# Reshaping a minibinder for Brevibacterium acyl-CoA thioesterase

The target is acyl-CoA thioesterase from Brevibacterium.

Target sequence: MGEVYRTTPQLRWSDQDLNHHVNNAKIVTLLEEARIGWLIGGKASGALAQPKLVARLELDYRRPVQYGSELTIELTISHIGTTSFSVRGVGLQEGEVCFEAVDVLVVLDKATGRPTPLSAAGRAYLERYLDDGTAADGR

Starting binder: GRERRARAEFPFNDNTYFVIEAIRDLETGHTRLIVRLKRRDNGSPSEDDAFLRYAVTFFLEKFLDLLQN

Folding the sequences together gives this model.
Amino acid sequence: MGEVYRTTPQLRWSDQDLNHHVNNAKIVTLLEEARIGWLIGGKASGALAQPKLVARLELDYRRPVQYGSELTIELTISHIGTTSFSVRGVGLQEGEVCFEAVDVLVVLDKATGRPTPLSAAGRAYLERYLDDGTAADGR
Amino acid sequence: GRERRARAEFPFNDNTYFVIEAIRDLETGHTRLIVRLKRRDNGSPSEDDAFLRYAVTFFLEKFLDLLQN
């Protein structure tokens, strides 16, 4: 069982649609901002400073996100490949799931712009949060 | 069937486009969005192809509205 990264992004009134719900397109932005704080901020200590590309996004909208309530985003790692990793996100308000997402990120070499293997430090950092449904003994 | 589906391709830059699919399960009302970044030459993505979110945000609002209404 891995750690879970939790954050509570500030919701913006301007992100609402005319029905007073946070616009579903803005959910993508909220997820990306949450990942930046986790993977680029001080917690990672530069282990994942390489450029990254989102190659694939899956996002399940289950309930509208309300502007007037706190949104919690929980992030985990669902898969770690050679040059890529998958981030699972769950958005919650008042204990209810509003959305679930999986993003596939590819790590790039800054000099060439091409996919490159995760560093050992980067892999170790991601492994702290790995929850792919396999046994936790690292097998 | 019991799904309402939509698919579209959108240019991102000269070499890259993205594919958006949305699938609404009519029994549950849940919507799944799938976005993939694709290159016209079928090569691997690169740093020039980064920032999928900017393109997705620009088109997604209208795309999802069409699917839900």

Every structure and binding outcome here is computed, and none has been measured.

## Variant 1

In the binder, Arg36 goes to Lys, Leu37 to Glu and Ser44 to Thr. The originals touch target Arg56, Leu53 and Pro115, respectively. The mutant is predicted to bind about as well as the start, which is kept.

Lys36 still faces a like charge, and the Leu53 and Pro115 contacts go. Glu37 keeps the backbone hydrogen bond to target Ala55, suggesting that the main chain matters most there.

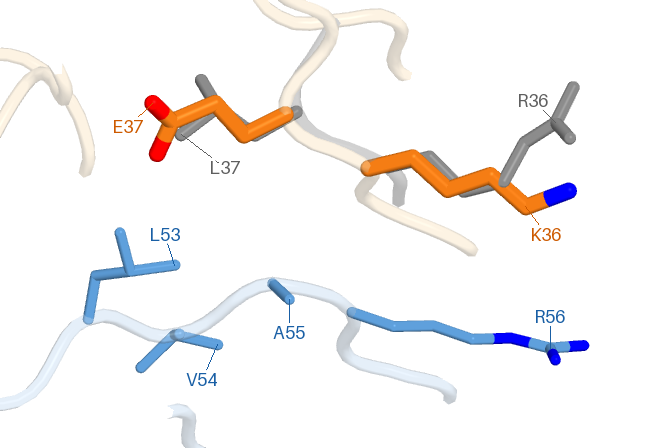
Leu37 to Glu and Arg36 to Lys, with old side chains gray, new ones orange, and target Leu53, Val54, Ala55 and Arg56 blue. Dashes in these pictures mark polar contacts in a single prediction; only those that persist from model to model count as bonds in the text.

## Variant 2

Val35, paired with target Leu57, goes to His, alongside Ser44 to Glu, Arg53 to Thr and Glu61 to Lys. The old Arg53 forms a salt bridge with target Glu32. Predicted affinity decreases relative to the start.

No reliable docking emerges. Polar histidine may fit poorly against Leu57, but the other replacements could contribute.

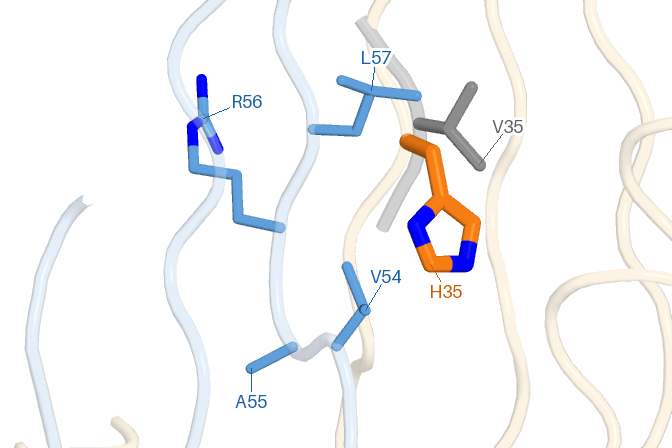
Val35 to His, with target Val54, Ala55, Arg56 and Leu57.

## Variant 3

Leu37 to Phe and Arg53 to Lys come with Ser46 to Thr, where the serine grazes target Leu53, Leu108 and Gly113. In the model, this set seems inconsequential for binding, and the start stays.

Phe37 leans on target Val54 and retains its backbone bond, while Lys53 preserves the salt bridge, which probably explains the tolerance.

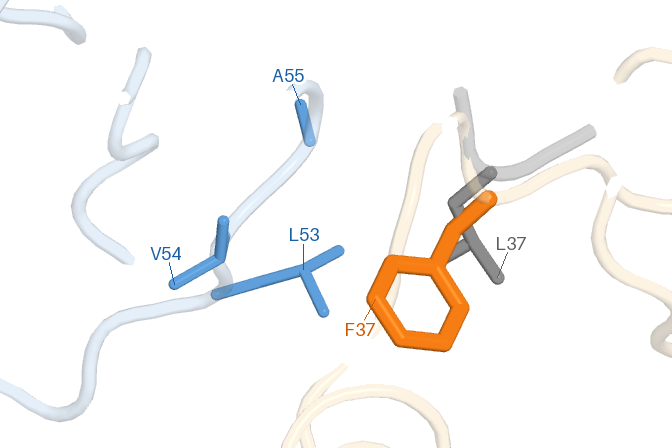
Leu37 to Phe, with target Leu53, Val54 and Ala55.

## Variant 4

The replacements are Leu33 to Val, Val35 to Glu, Leu37 to Tyr and Ser46 to Tyr. Leu33 pairs with target Leu59 and rests against Tyr61. The mutant is expected to bind far less avidly than the start.

Its placement is uncertain. Shortening residue 33 and putting a charge beside target Leu57 could both undermine hydrophobic packing between the strands.

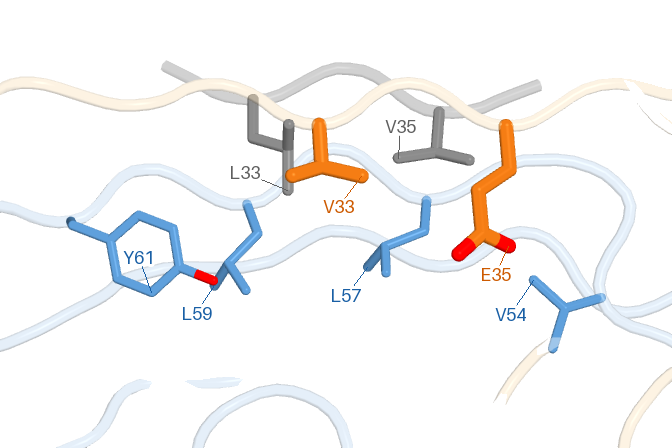
Leu33 to Val and Val35 to Glu, with target Val54, Leu57, Leu59 and Tyr61.

## Variant 5

This variant combines Arg32 to Tyr, Leu52 to Gly, Arg53 to Lys and Glu61 to His. Arg32 forms a salt bridge with target Asp60, and binder Leu52 touches target Val54. Computed affinity falls far below that of the start.

The model finds no dependable binding mode. Tyrosine cannot supply the salt bridge, and glycine may loosen the binder's helix.

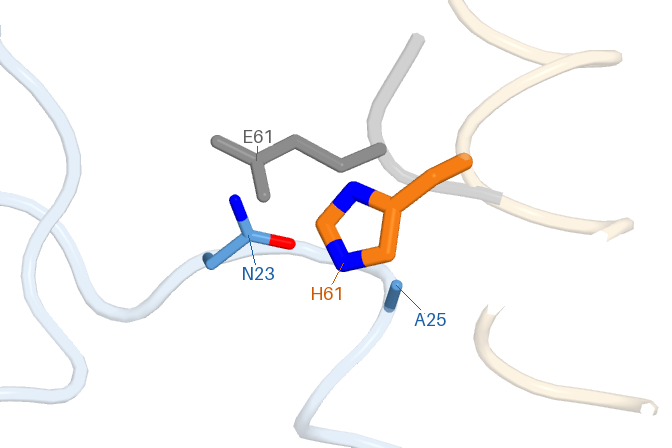
Glu61 to His, with target Asn23 and Ala25.

## Variant 6

Val35 to Ile, Ala50 to Asp and Arg53 to Tyr alter residues that respectively lie against target Leu57, brush Leu53 and pair with Glu32. The combination seems strongly favorable to predicted binding and becomes the best design so far.

Ile35 keeps valine's contacts, Asp50 meets target Leu53, and binder Pro45 reaches target Val106. Tyr53 has no stable partner, so the salt bridge appears dispensable. Fuller packing may explain the gain, though no replacement is isolated.

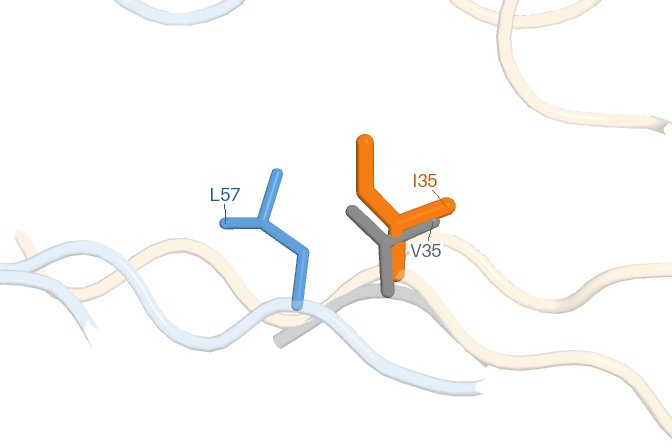
Val35 to Ile, with target Leu57.

## Variant 7

Arg32 to Gln, Ile34 to Val and Arg36 to Pro change the strand face that meets target Asp60, Glu58 and Arg56. The mutant is predicted to bind much less avidly than variant 6.

It cannot be placed reliably. Proline is a plausible culprit, since it lacks an amide hydrogen and distorts strands, but losing Arg32 may also matter.

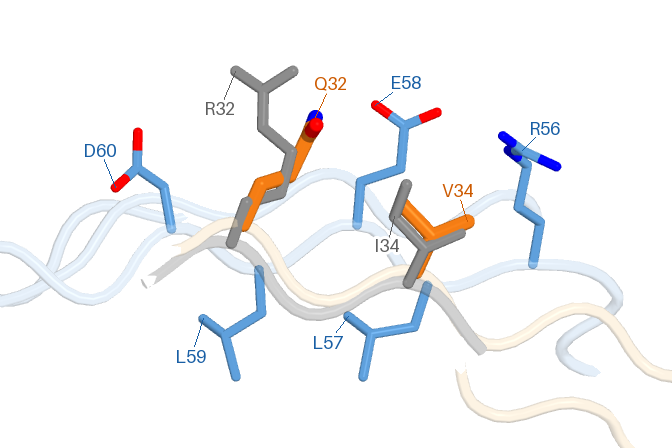
Ile34 to Val and Arg32 to Gln, with target Arg56 through Asp60.

## Variant 8

Ile35 returns to Val, with Leu52 to Gln, Glu61 to Asp and Leu64 to Val. The outgoing residues touch target Leu57, Val54, Asn23 and Asn24, respectively. Modelled affinity drops sharply relative to variant 6.

Val35 still meets Leu57, and Gln52 adds a hydrogen bond to the Val54 backbone. However, Asp61 loses the bond to Asn23 and Val64 loses contact with Asn24, so the helix may be less well anchored.

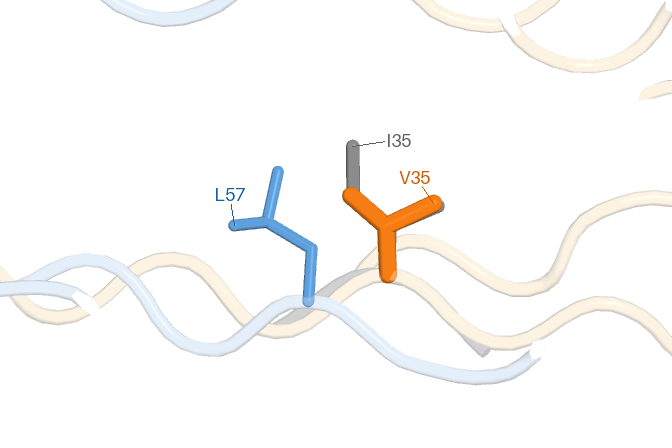
Ile35 to Val, with target Leu57.

## Variant 9

Leu33 to Ile and Leu37 to Ile accompany Glu47 to Ala, in a loop where Glu47 makes a backbone hydrogen bond with target Gly113. Placed in variant 6, these seem highly unfavorable to predicted binding.

Both isoleucines keep their backbone bonds, but the Ile33 side chain no longer meets target Leu59, and the loop releases target Gly113 and Pro115. Either loss could be responsible.

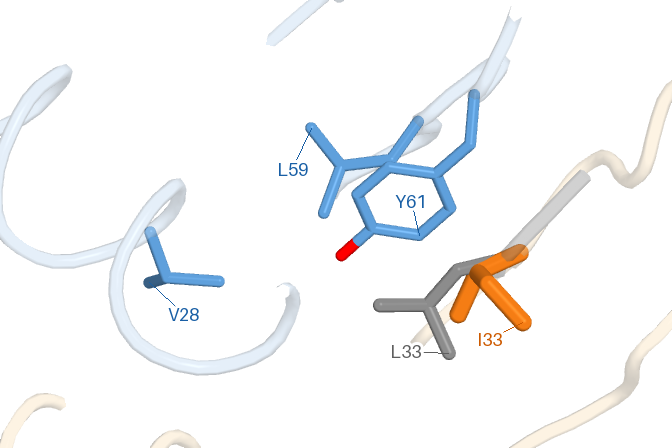
Leu33 to Ile, with target Val28, Leu59 and Tyr61.

## Variant 10

The replacements are Thr16 to Ser, Thr31 to Ile, Ser46 to Thr and Leu64 to Phe. Thr16 has no regular target partner, Thr31 pairs with target Tyr61, and binder Leu64 touches target Asn24. The mutant is expected to bind more avidly than variant 6, and all four are carried forward.

Ile31 retains the pairing, and Phe64 now reaches Tyr61 as well as Asn24. A more hydrophobic surround for that tyrosine may outweigh the side-chain contact that binder Ile35 loses with target Leu57.

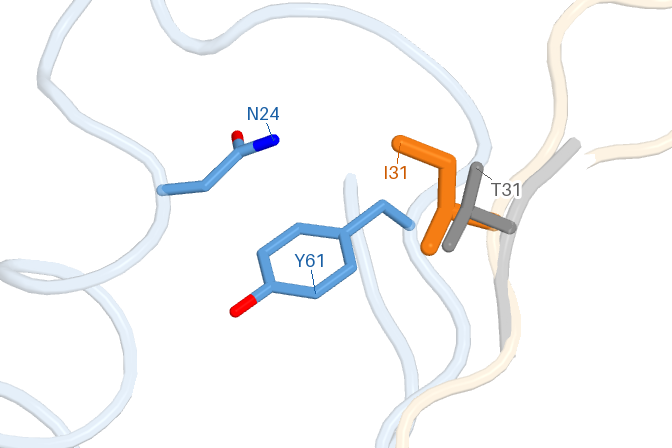
Thr31 to Ile, with target Asn24 and Tyr61.

## Variant 11

Arg36 to Lys joins Phe51 to Tyr, Glu61 to Gln and Phe64 to Tyr. Phe51 rests on target Ala55, and binder Glu61 hydrogen-bonds to target Asn23. Predicted affinity decreases greatly relative to variant 10.

Lys36 behaves like arginine, but all three new helix residues disengage. The added hydroxyls may be hard to accommodate where the phenylalanines fit.

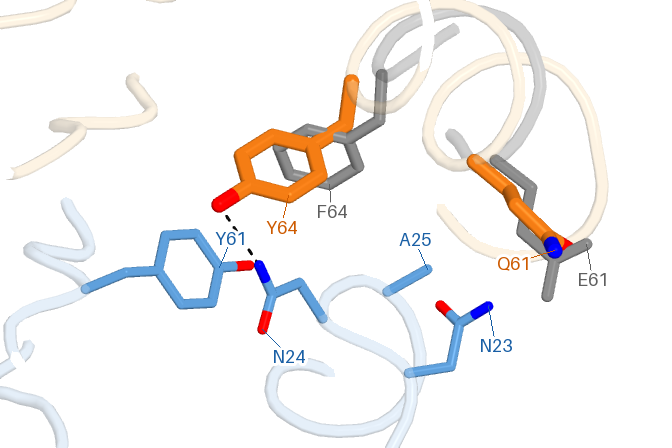
Phe64 to Tyr and Glu61 to Gln, with target Asn23, Asn24, Ala25 and Tyr61.

## Variant 12

Arg36 to Ser, Ser44 to Glu and Glu61 to Asp alter the partners of target Arg56, Pro115 and Asn23, while Thr57 to Leu changes a residue without lasting contact. The set seems to make little difference to computed binding, so variant 10 stays.

All three partnerships survive, including the hydrogen bond to Asn23. Removing the positive charge beside Arg56 brings no evident gain in this combination.

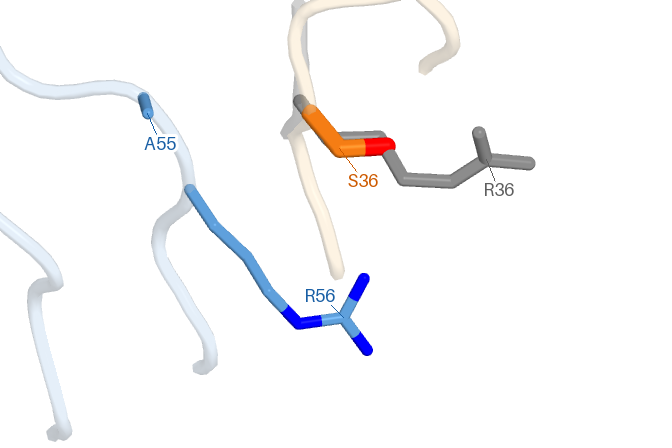
Arg36 to Ser, with target Ala55 and Arg56.

## Variant 13

Arg5, which has no stable target contact, goes to Glu, with Glu47 to Leu beside target Gly113 and Glu61 to Asp beside target Asn23. The mutant is predicted to bind far less avidly than variant 10.

The binder shifts, and both contacts disappear. Since Asp61 is tolerated in variant 12, suspicion falls on Leu47, although the charge reversal at residue 5 could act indirectly.

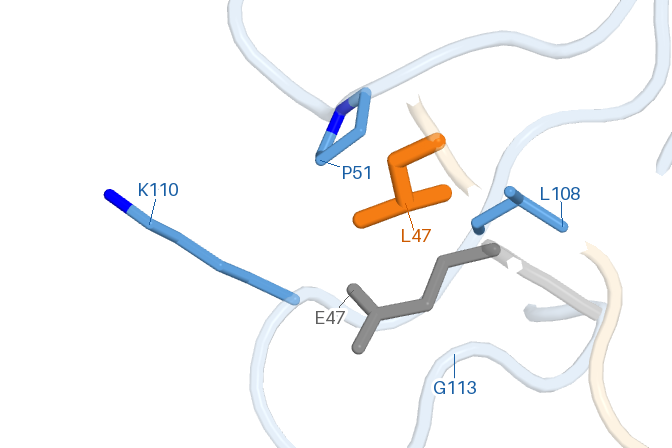
Glu47 to Leu, with target Pro51, Leu108, Lys110 and Gly113.

## Variant 14

Ile31 to Phe, Arg32 to Tyr and Leu33 to Tyr put aromatics on a stretch that contacts target Glu58 through Tyr61. Modelled affinity is much lower than for variant 10.

No trustworthy complex results. The rings may crowd the paired strands, and Tyr32 cannot replace arginine's salt bridges to Glu58 and Asp60.

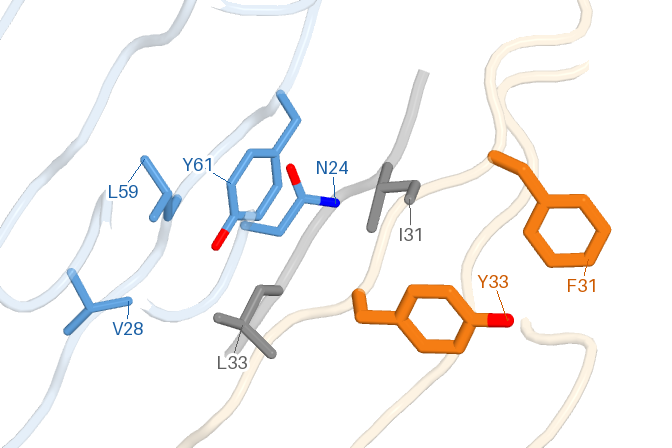
Leu33 to Tyr and Ile31 to Phe, overlaid on the earlier design's pose, with target Asn24, Val28, Leu59 and Tyr61.

## Variant 15

Here Ile34 goes to Trp, Ser44 to Phe, Thr46 to Leu and Val56 to Tyr. Ile34 and Val56 touch target Glu58 and Val28, respectively. In variant 10, these replacements seem strongly unfavorable to predicted binding.

Tyr56 gains a hydrogen bond to target Glu32, but the binder moves and its Glu47 leaves target Gly113. The combined bulk probably displaces the loop.

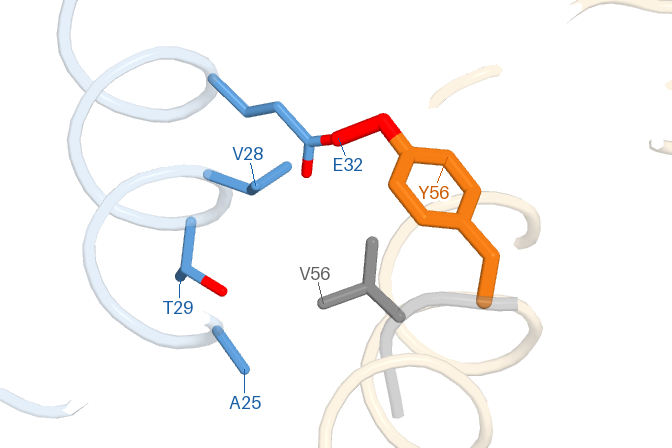
Val56 to Tyr, with target Ala25, Val28, Thr29 and Glu32.

## Variant 16

The replacements are His30 to Gln, Ile31 to Phe, Pro45 to Val and Phe64 to Gln. His30 bonds to the backbone of target Arg62, Pro45 touches target Leu53, and the other two meet target Tyr61. The mutant is expected to bind much less avidly than variant 10.

Phe31 stays paired, but the binder shifts, Gln64 disengages, and the bonds to target Arg62 and Gly113 vanish. The cost is probably shared among several sites.

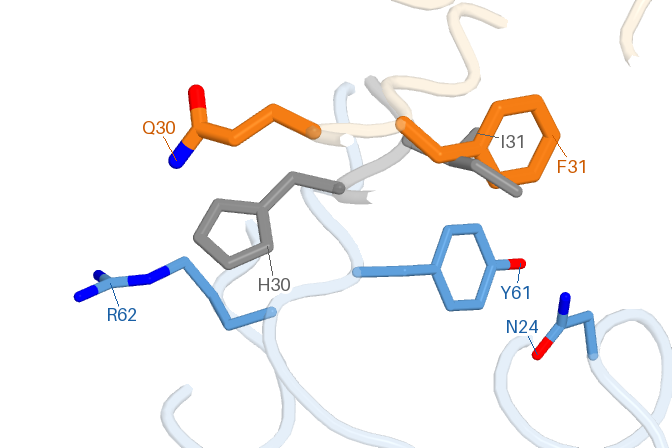
Ile31 to Phe and His30 to Gln, with target Asn24, Tyr61 and Arg62.

## What the target wants from a binder

The best design overall is variant 10, predicted to bind far better than the start. It carries Thr16 to Ser, Thr31 to Ile, Val35 to Ile, Ser46 to Thr, Ala50 to Asp, Arg53 to Tyr and Leu64 to Phe.

Final binder: GRERRARAEFPFNDNSYFVIEAIRDLETGHIRLIIRLKRRDNGSPTEDDDFLYYAVTFFLEKFFDLLQN

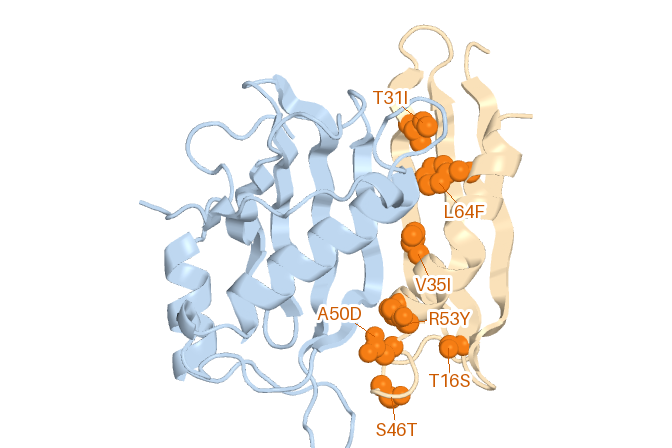
The final complex, with the target pale blue, the binder pale orange and side chains that differ from the start as orange spheres.

The predictions favor a binder strand whose residues 31, 33, 35 and 37 pair through the backbone with target Tyr61, Leu59, Leu57 and Ala55. Aliphatic Ile31, Leu33 and Ile35 suit one face, while positive Arg32 complements target Glu58 and Asp60 on the other. Binder positions 36 and 37 are more permissive.

On the binder's helix, they favor hydrophobic Phe51, Leu52, Val56, Leu60 and Phe64, with an acidic residue at 61 for target Asn23. The loop is best left with Glu47 against target Gly113, since every modelled loss of that backbone bond accompanies a large drop.

Because replacements always come in groups, individual preferences remain inferences. With that caveat, the predictions argue against proline or consecutive aromatics in the strand, polar residues at 35, replacing Arg32 or Leu33, and swapping the helix's hydrophobic contacts for smaller or more polar side chains.